Client: The target is a putative Se/S carrier protein-like domain-containing protein from Clostridium, possibly a single domain of it: MDNSCIAIFASSSSSLHMFKILKDNYLNVELIPTPCTISAGCSRAIKFPSEYLDKIKEYIEDGKLNVKGIYEKVYTSRTFYYKKVY

The starting design is a 72-residue minibinder: SSPLAQRIYRELQRRFDAFQRDPSPANRARLRRAGDENLDVFARMVNGKEPASPAEQEALFQILQRIFAALP

Where do they meet?

Consultant: The site includes a helical stretch of the target, from Ser12 through Leu16 and Phe19 to Lys23, and strand residues such as Leu31 and Arg44. The binder covers it with helix 2, using positions from 36 to 47, and helix 3, using positions from 58 to 68. All structures and binding changes here are computed predictions, not observations.

Client: Each step is compared with the best design so far, the incumbent. What does tyrosine in place of the binder's Asn47 do?

Consultant: It is predicted to diminish binding. Asn47 hydrogen-bonds to the target's Lys23, and a bulky ring may not suit that polar contact, though the variant has no reliable placement to inspect.

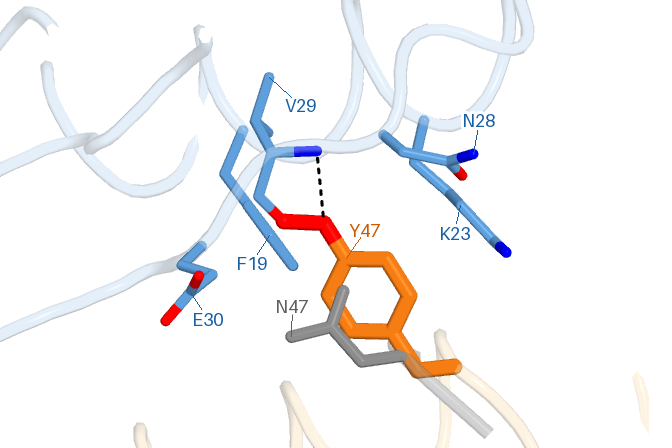
Tyrosine in place of Asn47 near target Lys23 and Val29, with the old side chain gray, the new one orange and target residues blue. Dashes in these pictures mark polar contacts in a single prediction; the text goes by what most predictions agree on, which may be fewer bonds.

Client: And asparagine in place of Gln65?

Consultant: Predicted binding falls, so the start remains the incumbent. From helix 3, Gln65 hydrogen-bonds to target Ser13 and rests against target Leu16. A shorter side chain might leave the amide poorly positioned, but the new complex is too uncertain to tell.

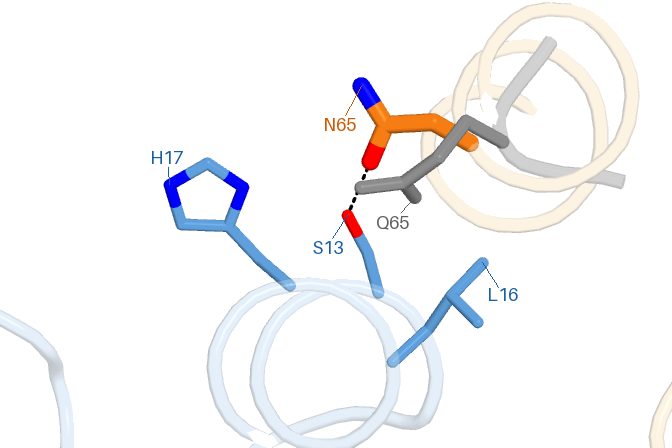
Asparagine in place of Gln65, beside target Ser13, Leu16 and His17.

Client: What about tyrosine in place of Phe42?

Consultant: This replacement is predicted to boost binding and is carried forward. Phenylalanine on helix 2 contacts the target's Leu16, while tyrosine also reaches the target's Phe19. The residues differ only by a hydroxyl, so the benefit may come from a ring that now covers more of this hydrophobic patch.

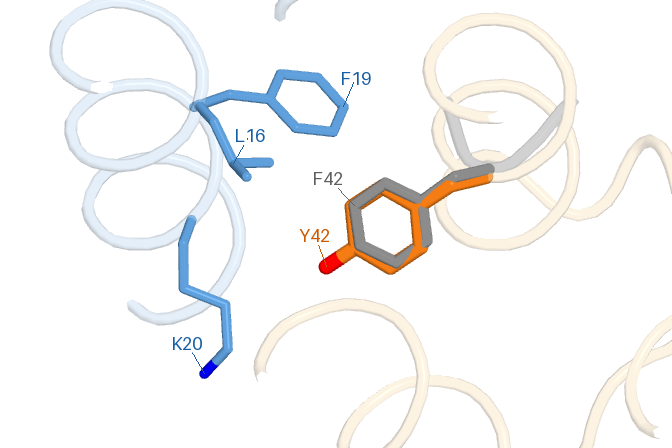
Tyrosine in place of Phe42, with target Leu16, Phe19 and Lys20.

Client: How does asparagine in place of Asp36 fare?

Consultant: Modelled binding is about the same, and the incumbent stays. Asp36, on helix 2, makes a backbone hydrogen bond to the target's Arg44, whereas asparagine only grazes that residue. Neither the bond nor the negative charge seems to contribute much.

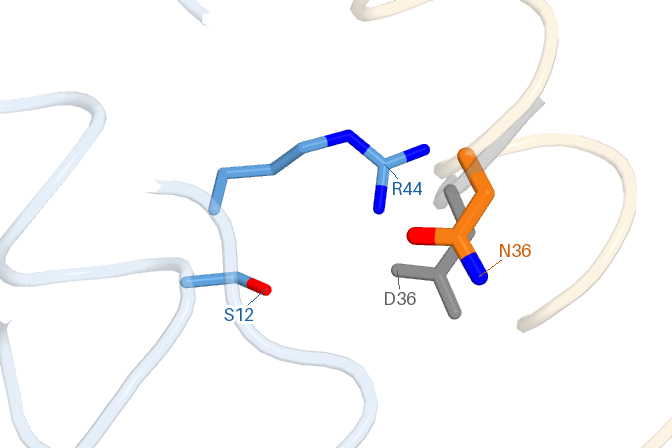
Asparagine in place of Asp36, near target Ser12 and Arg44.

Client: Suppose a step combines lysine in place of Asn47, tyrosine in place of Phe61 and alanine in place of Gln65.

Consultant: Together they are predicted to boost binding, and all three enter the incumbent. Lys47 trades the hydrogen bond with target Lys23 for bonds to target Asn28 and the backbone of target Val29. Tyr61 lies against the target's Leu16 and Lys20, as phenylalanine does. Ala65 gives up the bond to target Ser13 and scarcely reaches Leu16. This step alone cannot say which replacement helps.

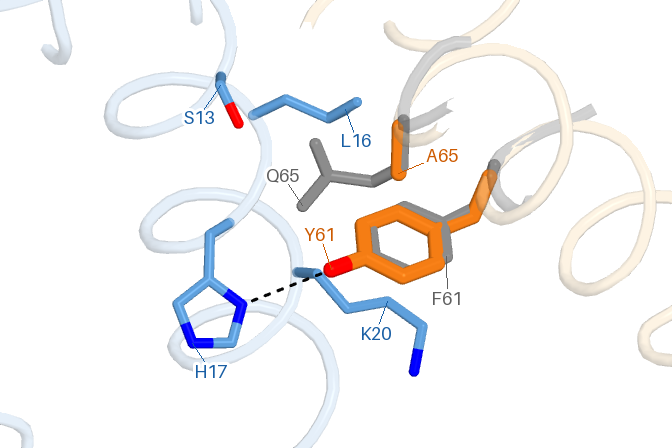
Tyrosine in place of Phe61 and alanine in place of Gln65, with target Ser13, Leu16 and Lys20.

Client: What happens with asparagine in place of Lys47?

Consultant: Computed binding improves, making this the incumbent. Asn47 keeps the bond to the target's Val29 backbone and recovers the one to its Lys23. An amide can both donate and accept hydrogen bonds, which probably suits these partners better than lysine, a positively charged donor. Elsewhere, binder Asp36 gains a bond to target Ser12, and binder Leu39 gains contact with target Leu16. The previous gain therefore likely comes from Tyr61, Ala65 or both.

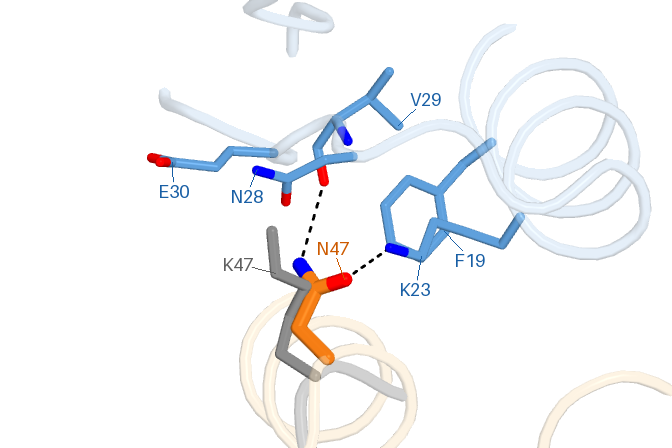
Asparagine in place of Lys47, among target Lys23, Asn28 and Val29.

Client: How about histidine in place of Val46, isoleucine in place of Leu64 and leucine in place of Ala65?

Consultant: The set is predicted to diminish binding sharply and is dropped. Val46 on helix 2 sits against the target's Phe19 and Lys23, while Leu64 and Ala65 on helix 3 just brush its Leu16. A larger, more polar histidine could disturb the valine's packing, but without a dependable structure no single replacement can be blamed.

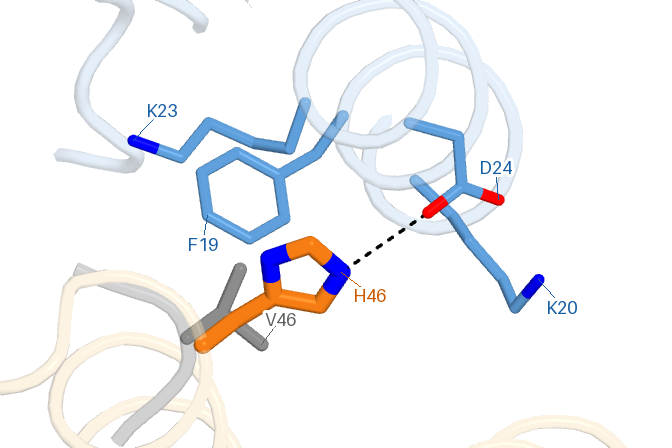
Histidine in place of Val46, near target Phe19, Lys20 and Lys23.

Client: And phenylalanine in place of Ala43?

Consultant: A large loss of binding is predicted, so alanine stays. Its methyl group on helix 2 meets the target's Phe19 and Leu31. Phenylalanine touches both and adds target Leu16, but binder Asn47 loses its bond to target Lys23. The ring probably needs more room than this spot offers and shifts its neighbours.

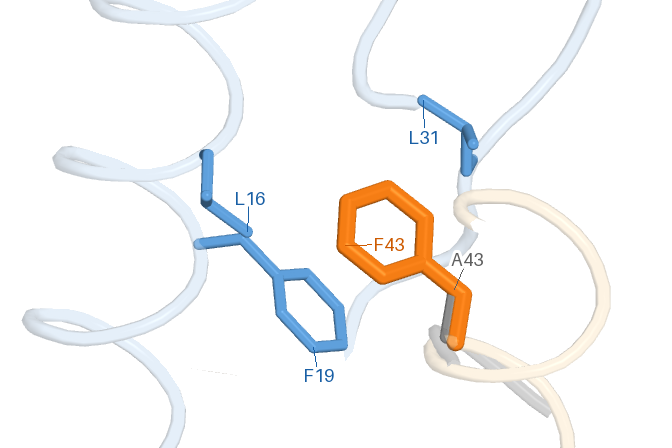
Phenylalanine in place of Ala43, with target Leu16, Phe19 and Leu31.

Client: What follows from leucine in place of Asp40?

Consultant: It is predicted to boost binding and joins the incumbent. Aspartate on helix 2 forms a salt bridge with target Arg44, whereas leucine spreads across the target's Leu31, Ile32, Pro33 and Arg44. Covering that largely nonpolar strand surface appears to be worth more than pairing charges. Binder Asp36 also regains its backbone bond to Arg44, while binder Glu58 loses its salt bridge with target Lys20.

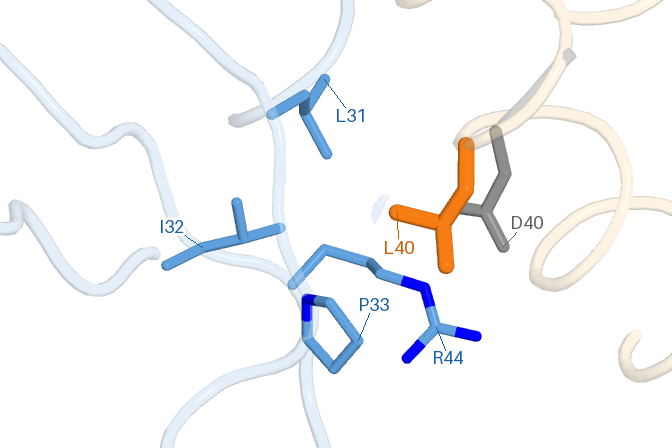
Leucine in place of Asp40, with target Leu31, Ile32, Pro33 and Arg44.

Client: Then glutamate in place of Leu40?

Consultant: Expected binding weakens, and leucine is retained. Glutamate lies along target Arg44 and forms a salt bridge with it, and binder Glu58 pairs with target Lys20 again. Those bridges apparently cannot repay the lost contact with the target's Leu31, Ile32 and Pro33.

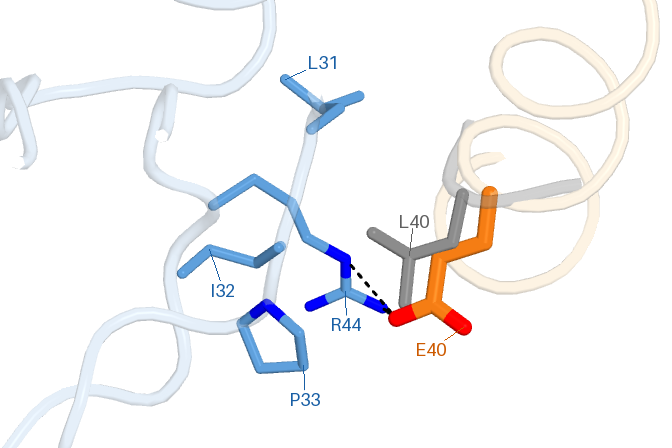
Glutamate in place of Leu40, beside target Leu31, Ile32, Pro33 and Arg44.

Client: Take glutamate in place of Asp36, glutamine in place of Tyr42 and asparagine in place of Phe68.

Consultant: That step is predicted to diminish binding greatly, leaving the incumbent as it is. Tyr42 covers the target's Leu16 and Phe19, and Phe68 on helix 3 covers its Ser12, Ser13 and Leu16. Exchanging both rings for polar amides plausibly strips away important packing. However, no trustworthy arrangement emerges, and the effects of the three replacements cannot be separated.

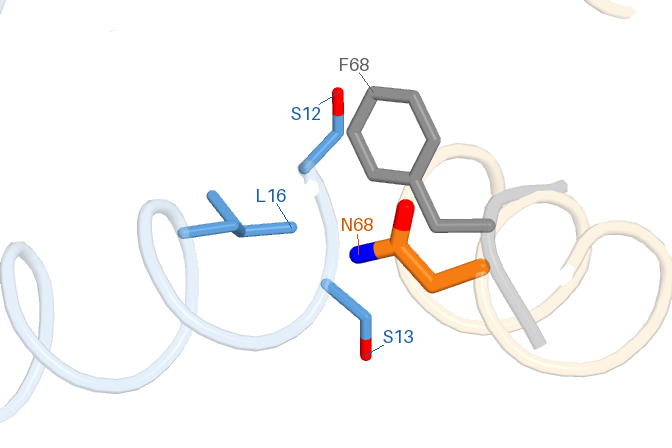
Asparagine in place of Phe68, with the variant laid onto the earlier design's pose beside target Ser12, Ser13 and Leu16.

Client: What does alanine in place of Leu40 give?

Consultant: Much weaker predicted binding, so it is set aside. Alanine hardly reaches target Arg44 and loses leucine's other strand contacts, although binder Glu58 recovers its bridge to target Lys20. Being nonpolar seems insufficient here without the length to cover the surface.

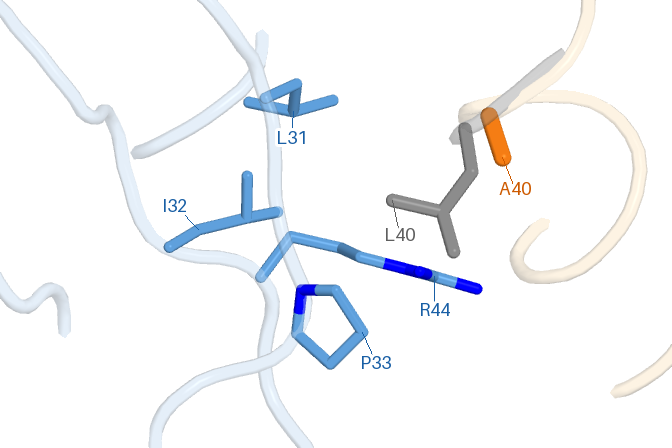
Alanine in place of Leu40, near target Leu31, Ile32, Pro33 and Arg44.

Client: And leucine in place of Asp36?

Consultant: Binding is predicted to hold roughly steady, and Asp36 remains. Leucine keeps the backbone bond to target Arg44 and adds packing against it, but cannot hydrogen-bond to target Ser12 through its side chain. Binder Phe68 also loses contact with target Leu16. The gains and losses may cancel.

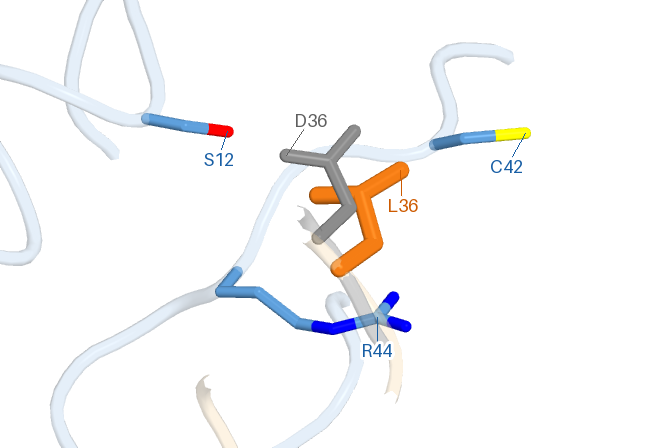
Leucine in place of Asp36, with target Ser12, Cys42 and Arg44.

Client: How does tyrosine in place of Leu64 compare?

Consultant: Computed binding drops steeply, and the incumbent stands. Leu64 only skims the target's Leu16, and the variant cannot be placed reliably, so the contacts do not explain the loss. Perhaps leucine supports the binder's own helix packing.

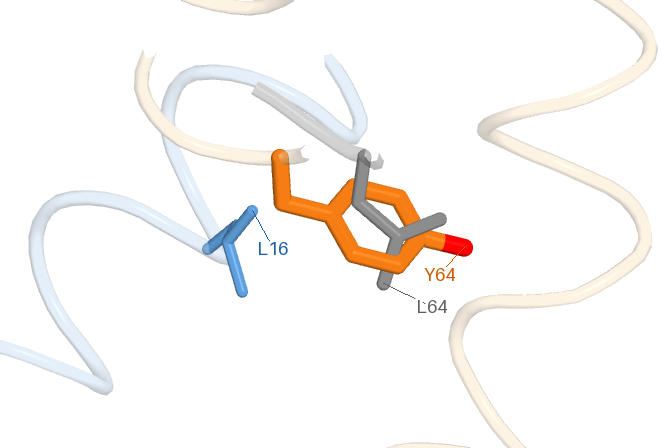
Tyrosine in place of Leu64, near target Leu16.

Client: What about tryptophan in place of Asp36?

Consultant: It is predicted to diminish binding and is not kept. Tryptophan leans on the target's Arg44 but lacks aspartate's hydrogen bonds to that residue and to target Ser12. Since asparagine and leucine are tolerated here, bulk is a likelier cause than lost charge.

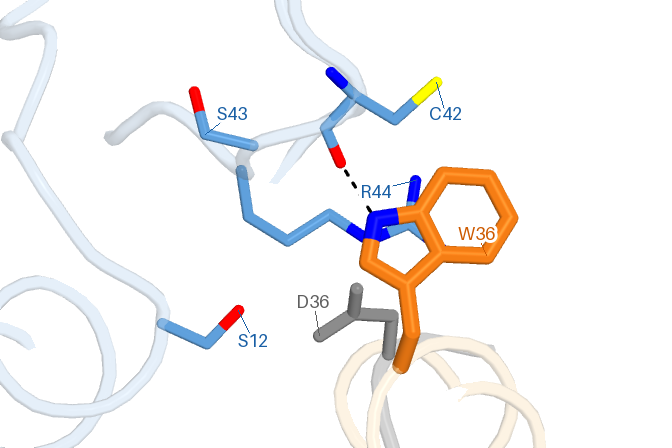
Tryptophan in place of Asp36, with target Ser12, Cys42, Ser43 and Arg44.

Client: Consider tyrosine in place of Glu37, tryptophan in place of Leu40 and lysine in place of Asn47.

Consultant: Modelled binding is far weaker, so none is adopted. Glu37 on helix 2 has only a glancing contact with target Arg44, and tyrosine finds no lasting partner. Trp40 meets the same strand residues as leucine, while Lys47 again swaps target Lys23 for target Asn28. The binder's Asp36 and Glu58 gain salt bridges, but Asp36 loses its bond to target Ser12. Lysine's earlier showing makes it a suspect, and tryptophan may crowd the strand.

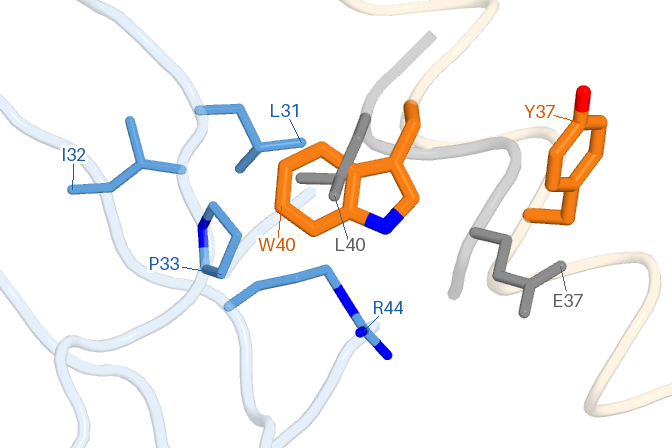
Tryptophan in place of Leu40 and tyrosine in place of Glu37, with target Leu31, Ile32, Pro33 and Arg44.

Client: And aspartate in place of Glu37?

Consultant: Predicted binding is essentially unchanged, so Glu37 stays. Aspartate turns the marginal contact with target Arg44 into a salt bridge. Such pairs often yield little, because both charges give up favorable contact with water, and that may apply here.

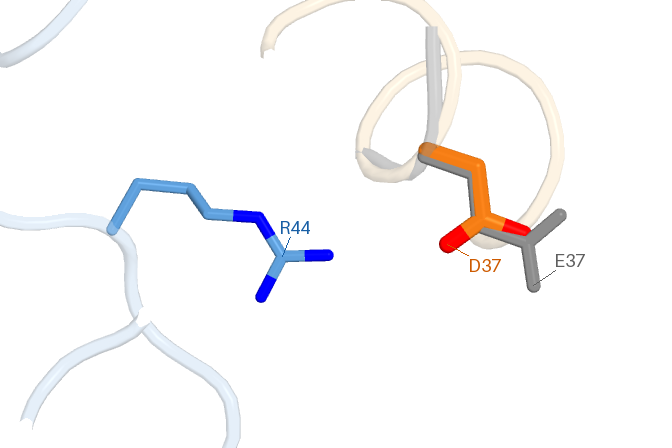
Aspartate in place of Glu37, beside target Arg44.

Client: What of glutamate in place of Asp36, tyrosine in place of Leu39 and arginine in place of Lys49?

Consultant: The combination is predicted to diminish binding severely and is discarded. Leu39 on helix 2 nestles against the target's Leu16, Leu31 and Arg44. Tyrosine keeps those contacts and adds hydrogen bonds to target Ser15 and the Leu16 backbone. Glu36 bonds to target Ser12 and pairs with Arg44, binder Glu58 regains its bridge, and loop position 49 has no stable target contact either way. However, binder Leu40 loses target Ile32 and Pro33, and binder Asn47 loses target Lys23. Tyrosine may wedge the helix out of position, though its effect is not isolated.

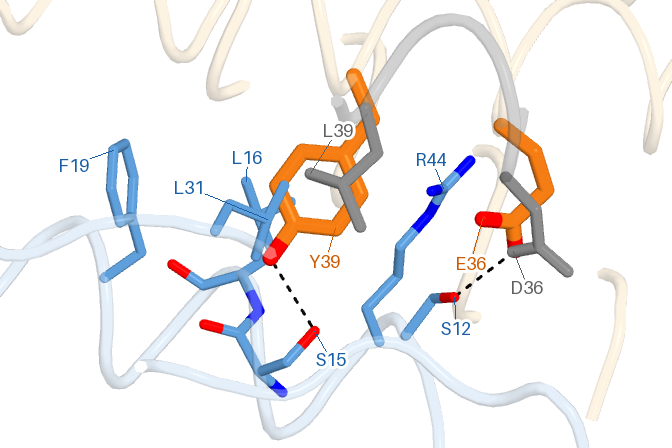
Tyrosine in place of Leu39 and glutamate in place of Asp36, with target Ser12, Ser15, Leu16, Leu31 and Arg44.

Client: Which design ranks best overall?

Consultant: The one with leucine in place of Asp40, tyrosine in place of both Phe42 and Phe61, and alanine in place of Gln65: SSPLAQRIYRELQRRFDAFQRDPSPANRARLRRAGDENLLVYARMVNGKEPASPAEQEALYQILARIFAALP

It is predicted to bind far better than the start, and its interface is modelled with confidence.

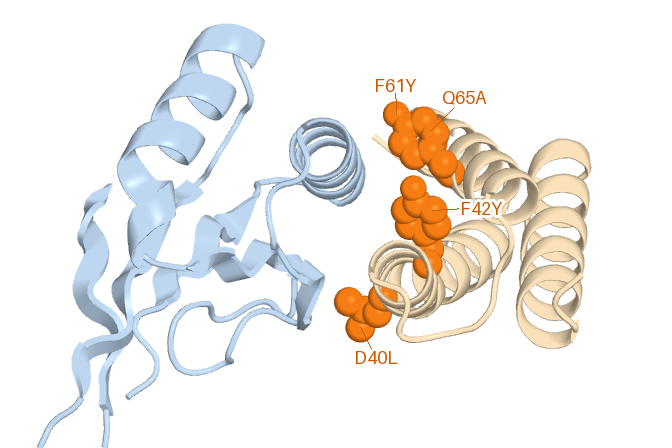
The whole final complex, with the target pale blue, the binder pale orange and side chains that differ from the start as orange spheres.

Client: So what does this target want from a binder?

Consultant: The predictions favor closely fitted nonpolar packing from helix 2. That means leucine at binder position 40 across the target's Leu31 to Pro33, tyrosine at 42 over its Leu16 and Phe19, and a small alanine at 43. Asparagine at 47 supplies hydrogen bonds to the target's Lys23 and Val29 backbone. The binder's Leu39 and Val46, with aromatic rings at 61 and 68 on helix 3, complete the interface, though these positions are varied only in combinations.

The predictions disfavor large rings at binder positions 36, 43, 47 and 64, lysine at 47, asparagine at 65, and an acidic or very small residue at 40. Extra salt bridges appear to offer little, especially when they cost nonpolar coverage of the target's strand.